A tyrosine sits on a helix in the middle of this site, with two loops of a nanobody gathered around its ring. It belongs to our target, nuclear transport factor 2 from Penicillium.

Here is the target's sequence: MADFKEIAQNFVTYYYTNFDADRTKLAMLYREESNLTFQEADVQGAAAIMEKITTLGFNQVRHEITSIDTQPTPAGGLIVTVIGGLITDGEERPQNFYQTFHLVPEANGGFWVANDMFRLTFPIA

And here is the starting nanobody: QVQLQESGGGLVQAGGSLRLSCAASGRTRSIDIMAWFRQTPGKEREFVAAILLDDDYPLYADSVKGRLTISRGNAKNTVSLQMNVLKPDDTAVYYCAAFGVEGGLFFLYWGQGTQVTVSS

Here is the predicted structure of the unmutated complex.
């Protein structure tokens, strides 16, 4: 129970630290069966997902994490939802976002990303 | 496959300083990030700080910003946590973590932890 939350926290740290520094490093986490929803776009497969992530139209980005929610799945995976702020190219104010990952384990103890849903949002209250 | 060894914990008065160290050994080539977490009894582990090993890029939890500094150590695959102006609320077991990707899979490794006690 407690170790799935620790896995999620460290995955989120890994993901956004590398996203902000060099998002091409994230390519290895996605497979042909991976699905990304980015705003209204649905994209499937590692190549298409990395094309989407690398063509987002900004050069500099920083993710600020507000909260991480995590639940184990019956098949031994993790659902990880991140709420935070996104700051891009010269923007002064963070844009609120959520992102949800489905991490799937392999027998050797590692995880890959089967599902990824990202949305910029407006604050409520 | 990766072993992490923390050191530098102990007892210190409020307002004092400590420097924690963590060394990674074993199959360390897949490790991109080393980090510190802490845990008080009855609570979940809490993120403290992380550093991207290739770029020395640090990340901090808001609760420790300005007081704690993560940096690369002199030895390869070693990180330090400089802890200044310590408060009783900083009392915890501090865990080193290391993580990265190998063969398309994310892996996470933990150390055994080192106790930090801050007396008022």

Numbering runs sequentially along each chain, with no antibody scheme. However plausible they look, the structures and binding effects are all computed, never measured.

That tyrosine is the target's Tyr14, and the loops are the binder's CDR1 and CDR3. CDR3 also reaches the target's strands and turn from Glu106 to Trp112, while CDR2 and the framework meet its helices. This design begins as the current lead, and each round makes its substitutions on the current lead and is judged against it.

Round one is D32Y+L52F. In CDR1, Asp32 rests against the target's Tyr14 and hydrogen bonds to it; in CDR2, Leu52 lies on the target's Thr17. Note that the pair weakens predicted affinity. No reliable pose emerges, so there are no new contacts to read. Two added rings may crowd the helix, though we cannot separate their effects.

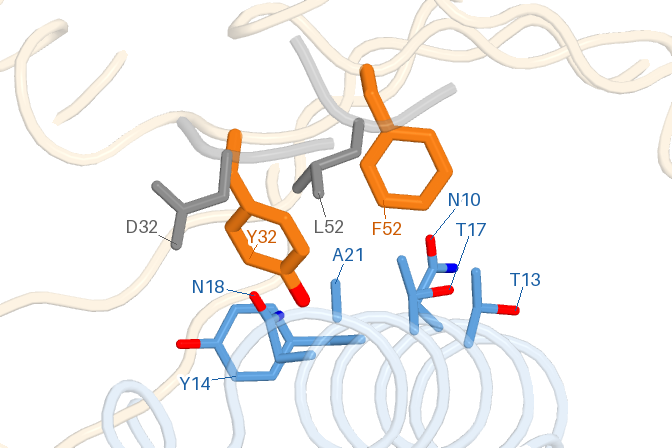
D32Y+L52F, with old side chains gray, new ones orange, and target residues, including Tyr14, Thr17 and Asn18, blue. These views use one predicted model apiece and draw its polar contacts as dashes; the description keeps to bonds found in a majority of the models.

Round two is I33P, at a CDR1 isoleucine that touches the target's Tyr14 and Thr17. The computed consequence for complex formation is a loss. The binder's placement becomes uncertain, perhaps because proline both removes a branched hydrophobic contact and constrains the loop.

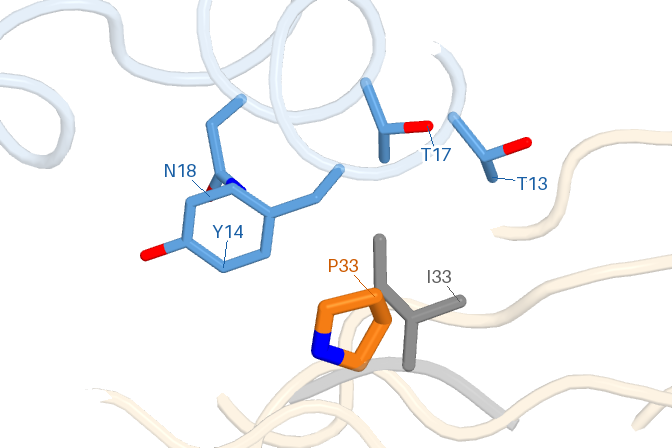
I33P beside the target's Thr13, Tyr14, Thr17 and Asn18.

Round three takes us to CDR3 with F99I+V101A. Phe99 lies along the target's Asn10, Thr13 and Tyr14, and Val101 sits among the target's Tyr14, Met28 and Leu29. What the pair does, basically, is reduce predicted binding. We get no dependable structure, but both side chains shrink, which plausibly leaves the central tyrosine less well covered.

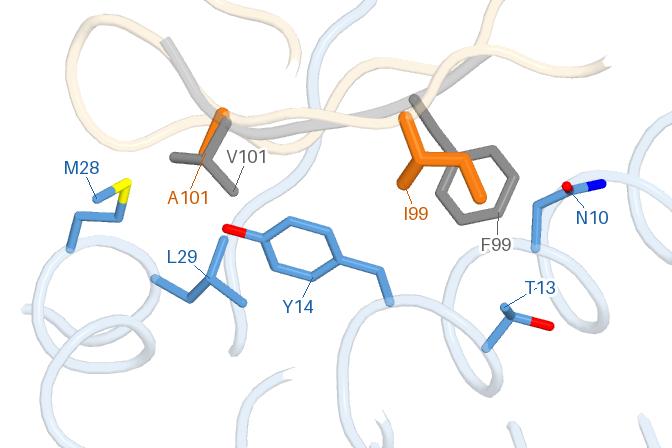
F99I+V101A with the target's Asn10, Tyr14, Met28 and Leu29.

Round four is G100H+F106L. In CDR3, Gly100 only grazes the target's Tyr14, whereas Phe106 nestles against the target's Asn10, Phe11 and Tyr14 and shares a backbone hydrogen bond with its Phe111. Against the target, this is expected to make for a worse binder. The pose is unresolved. Leucine may fill the ring's space poorly, or histidine may disturb the loop.

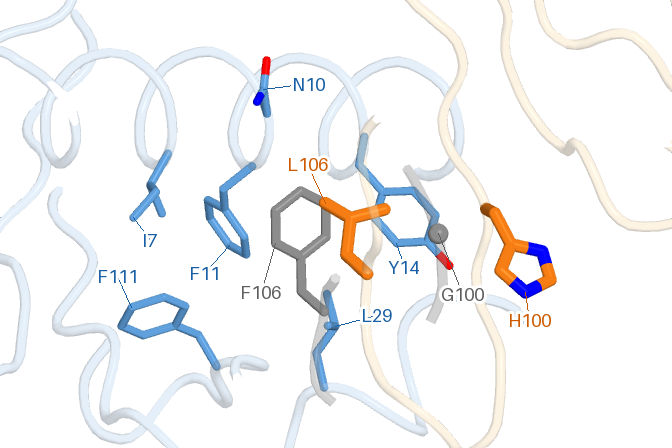
G100H+F106L near the target's Asn10, Phe11, Tyr14 and Phe111.

Round five, F107H, changes a CDR3 ring lying over the target's turn at Asn108, Gly109 and Gly110. Bearing this substitution, the binder is predicted to bind less strongly, and it has no settled position. Glycines leave backbone exposed for a ring to lie on, and the smaller, more polar histidine probably covers it less well.

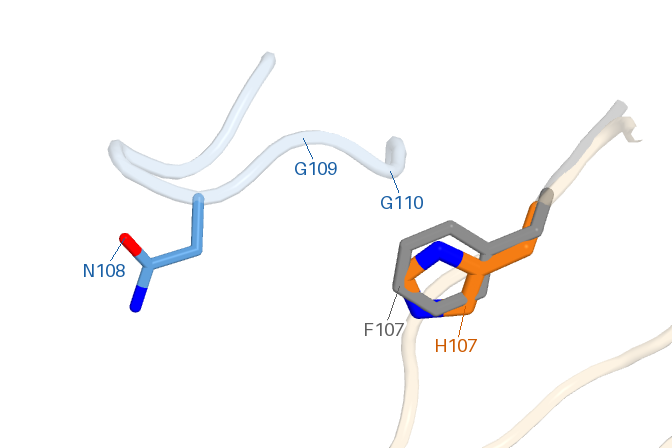
F107H at the target's Asn108, Gly109 and Gly110.

Round six is D32I+F99Y. The binder's Asp32 and Phe99 both touch the target's Tyr14, and the phenylalanine also meets the target's Asn10 and Thr13. Here, note that modelled affinity weakens. Without a trustworthy pose we can only guess: isoleucine may be too greasy for its place, or the new hydroxyl may lack room.

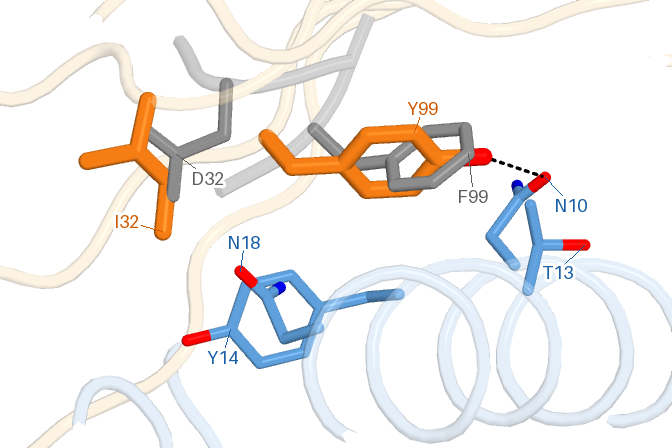
D32I+F99Y along the target's Asn10, Thr13, Tyr14 and Asn18.

Round seven brings D55L+L105F. Asp55 in CDR2 just brushes the target's Ala21, while Leu105 in CDR3 tucks against the target's Glu106, Gly110, Phe111 and Trp112. For complex formation, the predicted consequence is a loss. The new contacts are unclear. A rigid ring may fit those strands badly, although the lost charge could matter too.

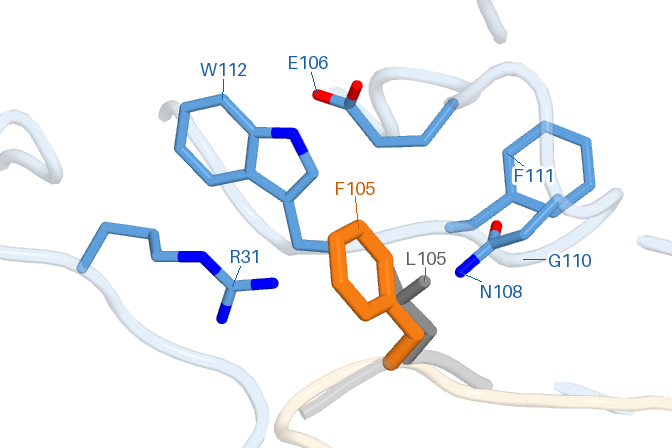
L105F among the target's Glu106, Gly110, Phe111 and Trp112.

Round eight, F99Y+F107P, alters two CDR3 rings, the first on the target's helix at Asn10, Thr13 and Tyr14, the second on its turn from Asn108 to Gly110. What this does is reduce computed binding, leaving no convincing pose. Proline could hardly cover the turn as a flat aromatic ring does, but F99Y, now in two losing pairs, remains a suspect.

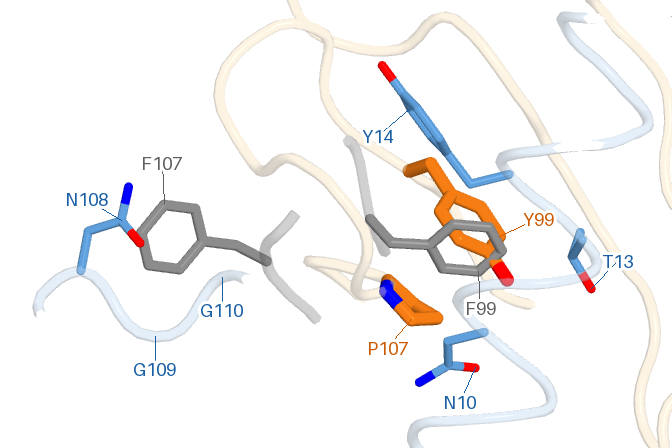
F99Y+F107P with the target's Asn10, Tyr14, Asn108 and Gly109.

Round nine is Y57S+L105M. Tyr57 in CDR2 makes only glancing contact with the target's Thr17 and Arg62, and the binder's Leu105 sits on the target's strands by Phe111 and Trp112. Together these make for a worse binder in the prediction. Its position is in doubt; flexible methionine may fit less snugly than leucine, or the CDR2 ring may matter more than it appears to.

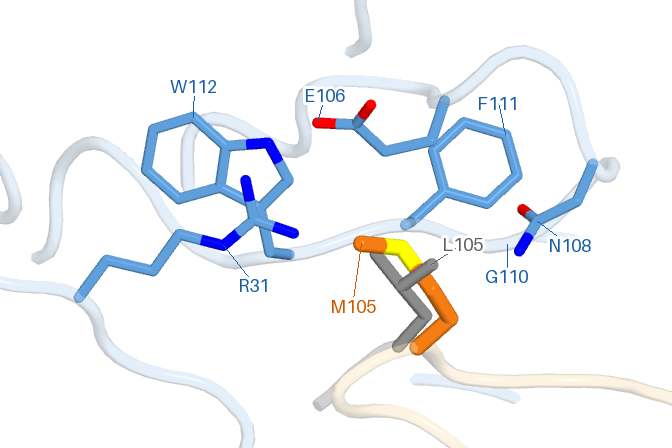
L105M near the target's Arg31, Glu106, Phe111 and Trp112.

Round ten is F99M+G104D, both in CDR3. Phe99 covers the target's helix around Thr13, and Gly104 skims the target's Met28, Leu29, Phe111 and Trp112. So substituted, the binder is expected to hold the target less strongly. No clear arrangement emerges. A charge beside that hydrophobic patch is probably costly, and losing the ring may be too.

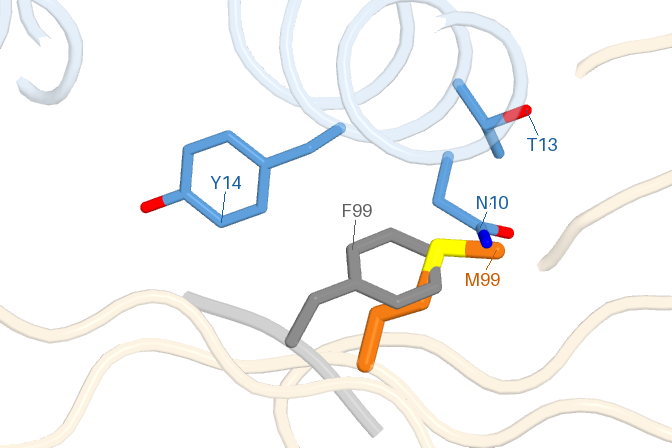
F99M beside the target's Asn10, Thr13 and Tyr14.

Round eleven is G104L+F106H. The binder's Gly104 skims that same patch, and its Phe106 rests on the target's Asn10, Phe11 and Tyr14. The thing to note is weaker predicted affinity, again without a reliable pose. Leucine may find no room where glycine fits, or histidine may be too polar for the phenylalanine's seat.

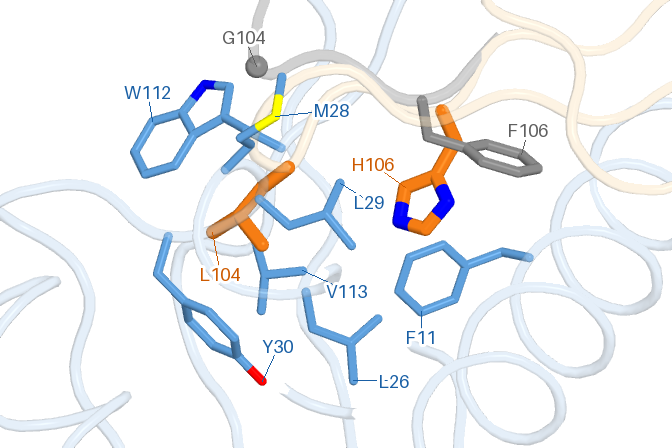
G104L+F106H laid onto the earlier design's pose, near the target's Phe11, Met28, Leu29 and Trp112.

Round twelve is G100L+F107Y. The binder's Gly100 scarcely reaches the target's Tyr14, and its Phe107 covers the target's turn from Asn108 to Gly110. The computed consequence for complex formation is a gain, and both substitutions enter the current lead.

The new Tyr107 keeps that packing and hydrogen bonds to the target's Asn108, while Leu100 finds no lasting contact. Elsewhere, the binder's Ile33 and Leu59 pick up the target's Thr13, and its Phe37 the target's Glu6. In exchange, the binder's Asp32 loses its hydrogen bond, and its Ile33 and Phe99 leave the target's Thr17 and Thr13, respectively. The added hydroxyl is a tempting explanation, but leucine might help by shaping the loop.

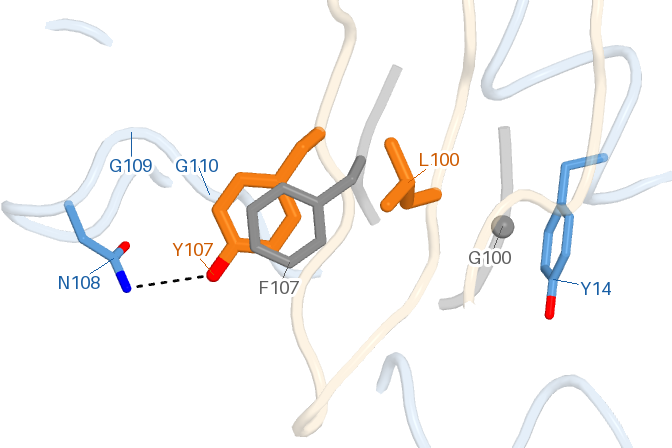
G100L+F107Y with the target's Tyr14, Asn108, Gly109 and Gly110.

Round thirteen is L108Y, at a CDR3 leucine now touching the target's Glu6, Ile7 and Asn10. What it does, basically, is boost predicted binding by a wide margin, so it joins the current lead. Tyr108 keeps those contacts and adds a hydrogen bond to the target's Glu6. Tyrosine probably suits this stretch of helix because it offers a ring to the nonpolar surface and a donor to the carboxylate.

The contacts shift elsewhere too. The binder's Asp32 regains its bond to the target's Tyr14, its Ile33 returns from the target's Thr13 to Thr17, and its Asp55 forms a salt bridge with the target's Lys25. Framework residues Phe37 and Arg45 stop packing against the target's Glu6.

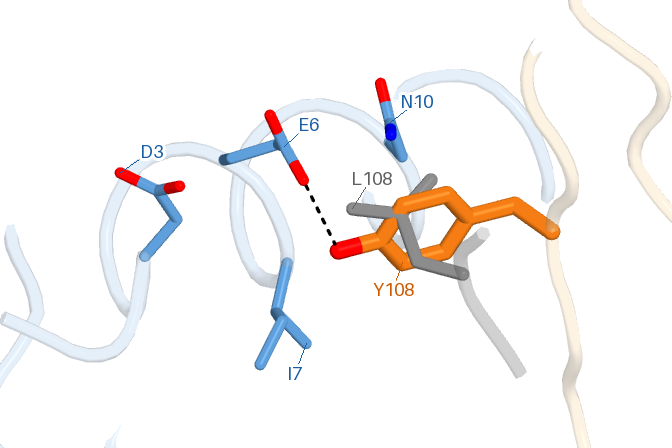
L108Y beside the target's Asp3, Glu6, Ile7 and Asn10.

Round fourteen is F106Y, adding a hydroxyl to the CDR3 ring seated against the target's Asn10, Phe11 and Tyr14. This is predicted to make for a far worse binder, with no dependable pose. The likely reading is that this seat is tight and largely nonpolar, which also fits the losing pairs that put leucine or histidine here.

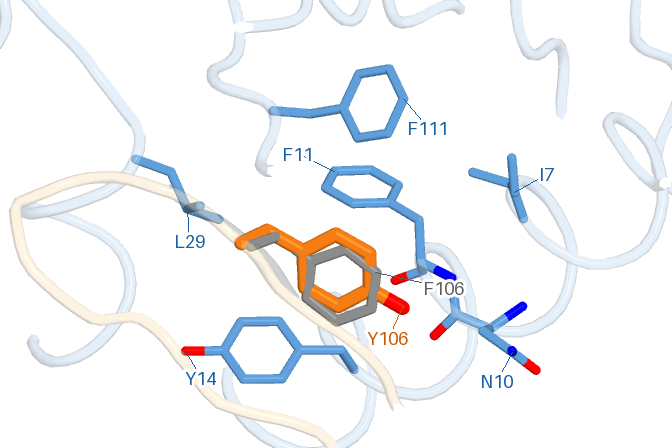
F106Y among the target's Ile7, Asn10, Phe11, Tyr14 and Phe111.

Round fifteen is V101M+L105H. In CDR3, Val101 meets the target's Tyr14, Met28 and Leu29, and Leu105 lies on the target's strands by Phe111 and Trp112. Bearing these substitutions, the binder is modelled as binding far less strongly, and it cannot be placed with confidence. Methionine may be too long, histidine too polar, or both.

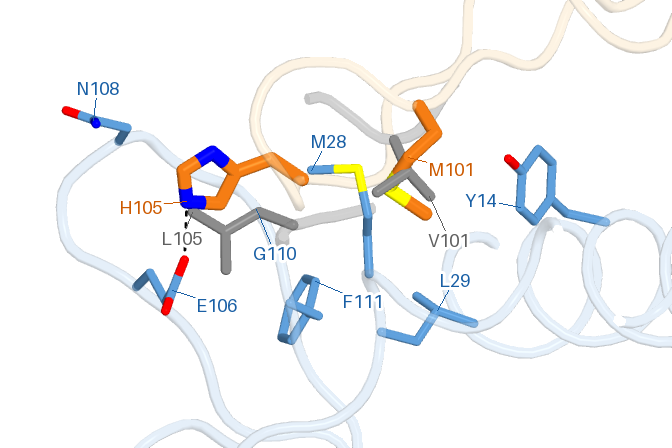
V101M+L105H near the target's Tyr14, Met28, Leu29, Glu106 and Phe111.

Round sixteen is D32N+L52T. The binder's Asp32 touches and hydrogen bonds to the target's Tyr14, and its Leu52 leans on the target's Thr17. Note that the pair improves predicted affinity, and it is carried into the current lead.

The new Asn32 stays against the target's Tyr14 but hydrogen bonds to its Asn18 instead, while Thr52 only brushes the target's Thr17, Asn18 and Ala21. The binder's Asp54 gains packing and a salt bridge with the target's Lys25, although its Asp55 comes near the like charge of the target's Asp22. Perhaps the amide suits its neighbours better, or the smaller threonine lets CDR2 settle; neither is tested alone.

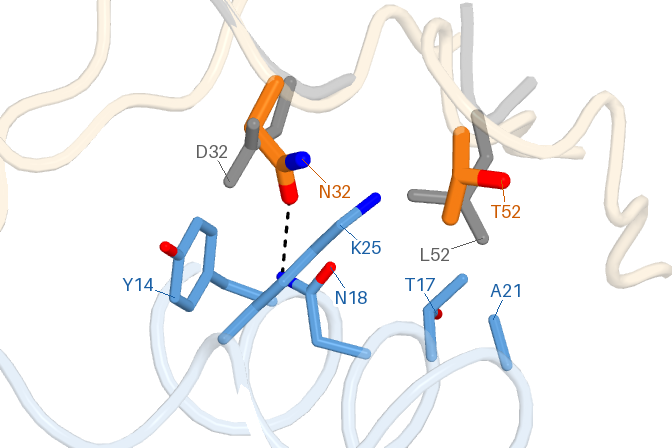
D32N+L52T with the target's Tyr14, Thr17, Asn18, Ala21 and Lys25.

The best design overall, then, carries D32N+L52T+G100L+F107Y+L108Y. It is predicted to bind far better than the start, and its interface is modelled with confidence.

Here is its sequence: QVQLQESGGGLVQAGGSLRLSCAASGRTRSINIMAWFRQTPGKEREFVAAITLDDDYPLYADSVKGRLTISRGNAKNTVSLQMNVLKPDDTAVYYCAAFLVEGGLFYYYWGQGTQVTVSS

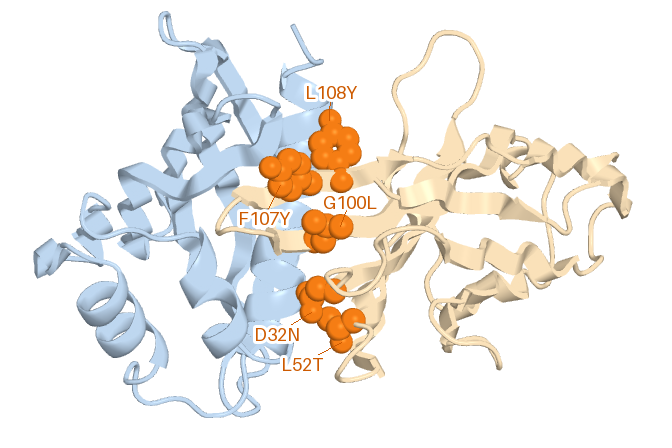
The whole final complex, with the target pale blue, the binder pale orange, and side chains that differ from the start as orange spheres.

So what does this target want? The predictions favor a hydrophobic CDR3 core: Phe99, Val101 and Phe106 around the target's Tyr14, Leu105 on the target's strands, and a backbone hydrogen bond to its Phe111. Beside that core they favor tyrosines, most clearly at binder position 108, which reaches the target's Glu6. Tyrosine at binder position 107 covers the target's glycines, though its hydrogen bond is absent from the final model.

Around the edge, they favor keeping the binder's Ile33, with modest polar side chains at its positions 32 and 52. The final model also pairs the binder's Glu44 with the target's Lys5, and the CDR2 aspartates with the target's Lys25.

What they most clearly disfavor in the binder is a hydroxyl on Phe106, proline at 33 and histidine at 107. Replacing its Phe99, Val101, Gly104 or Leu105 also looks risky, though that evidence comes only from pairs. The same hydroxyl group that is predicted to help beside a polar partner is best kept out of the hydrophobic core.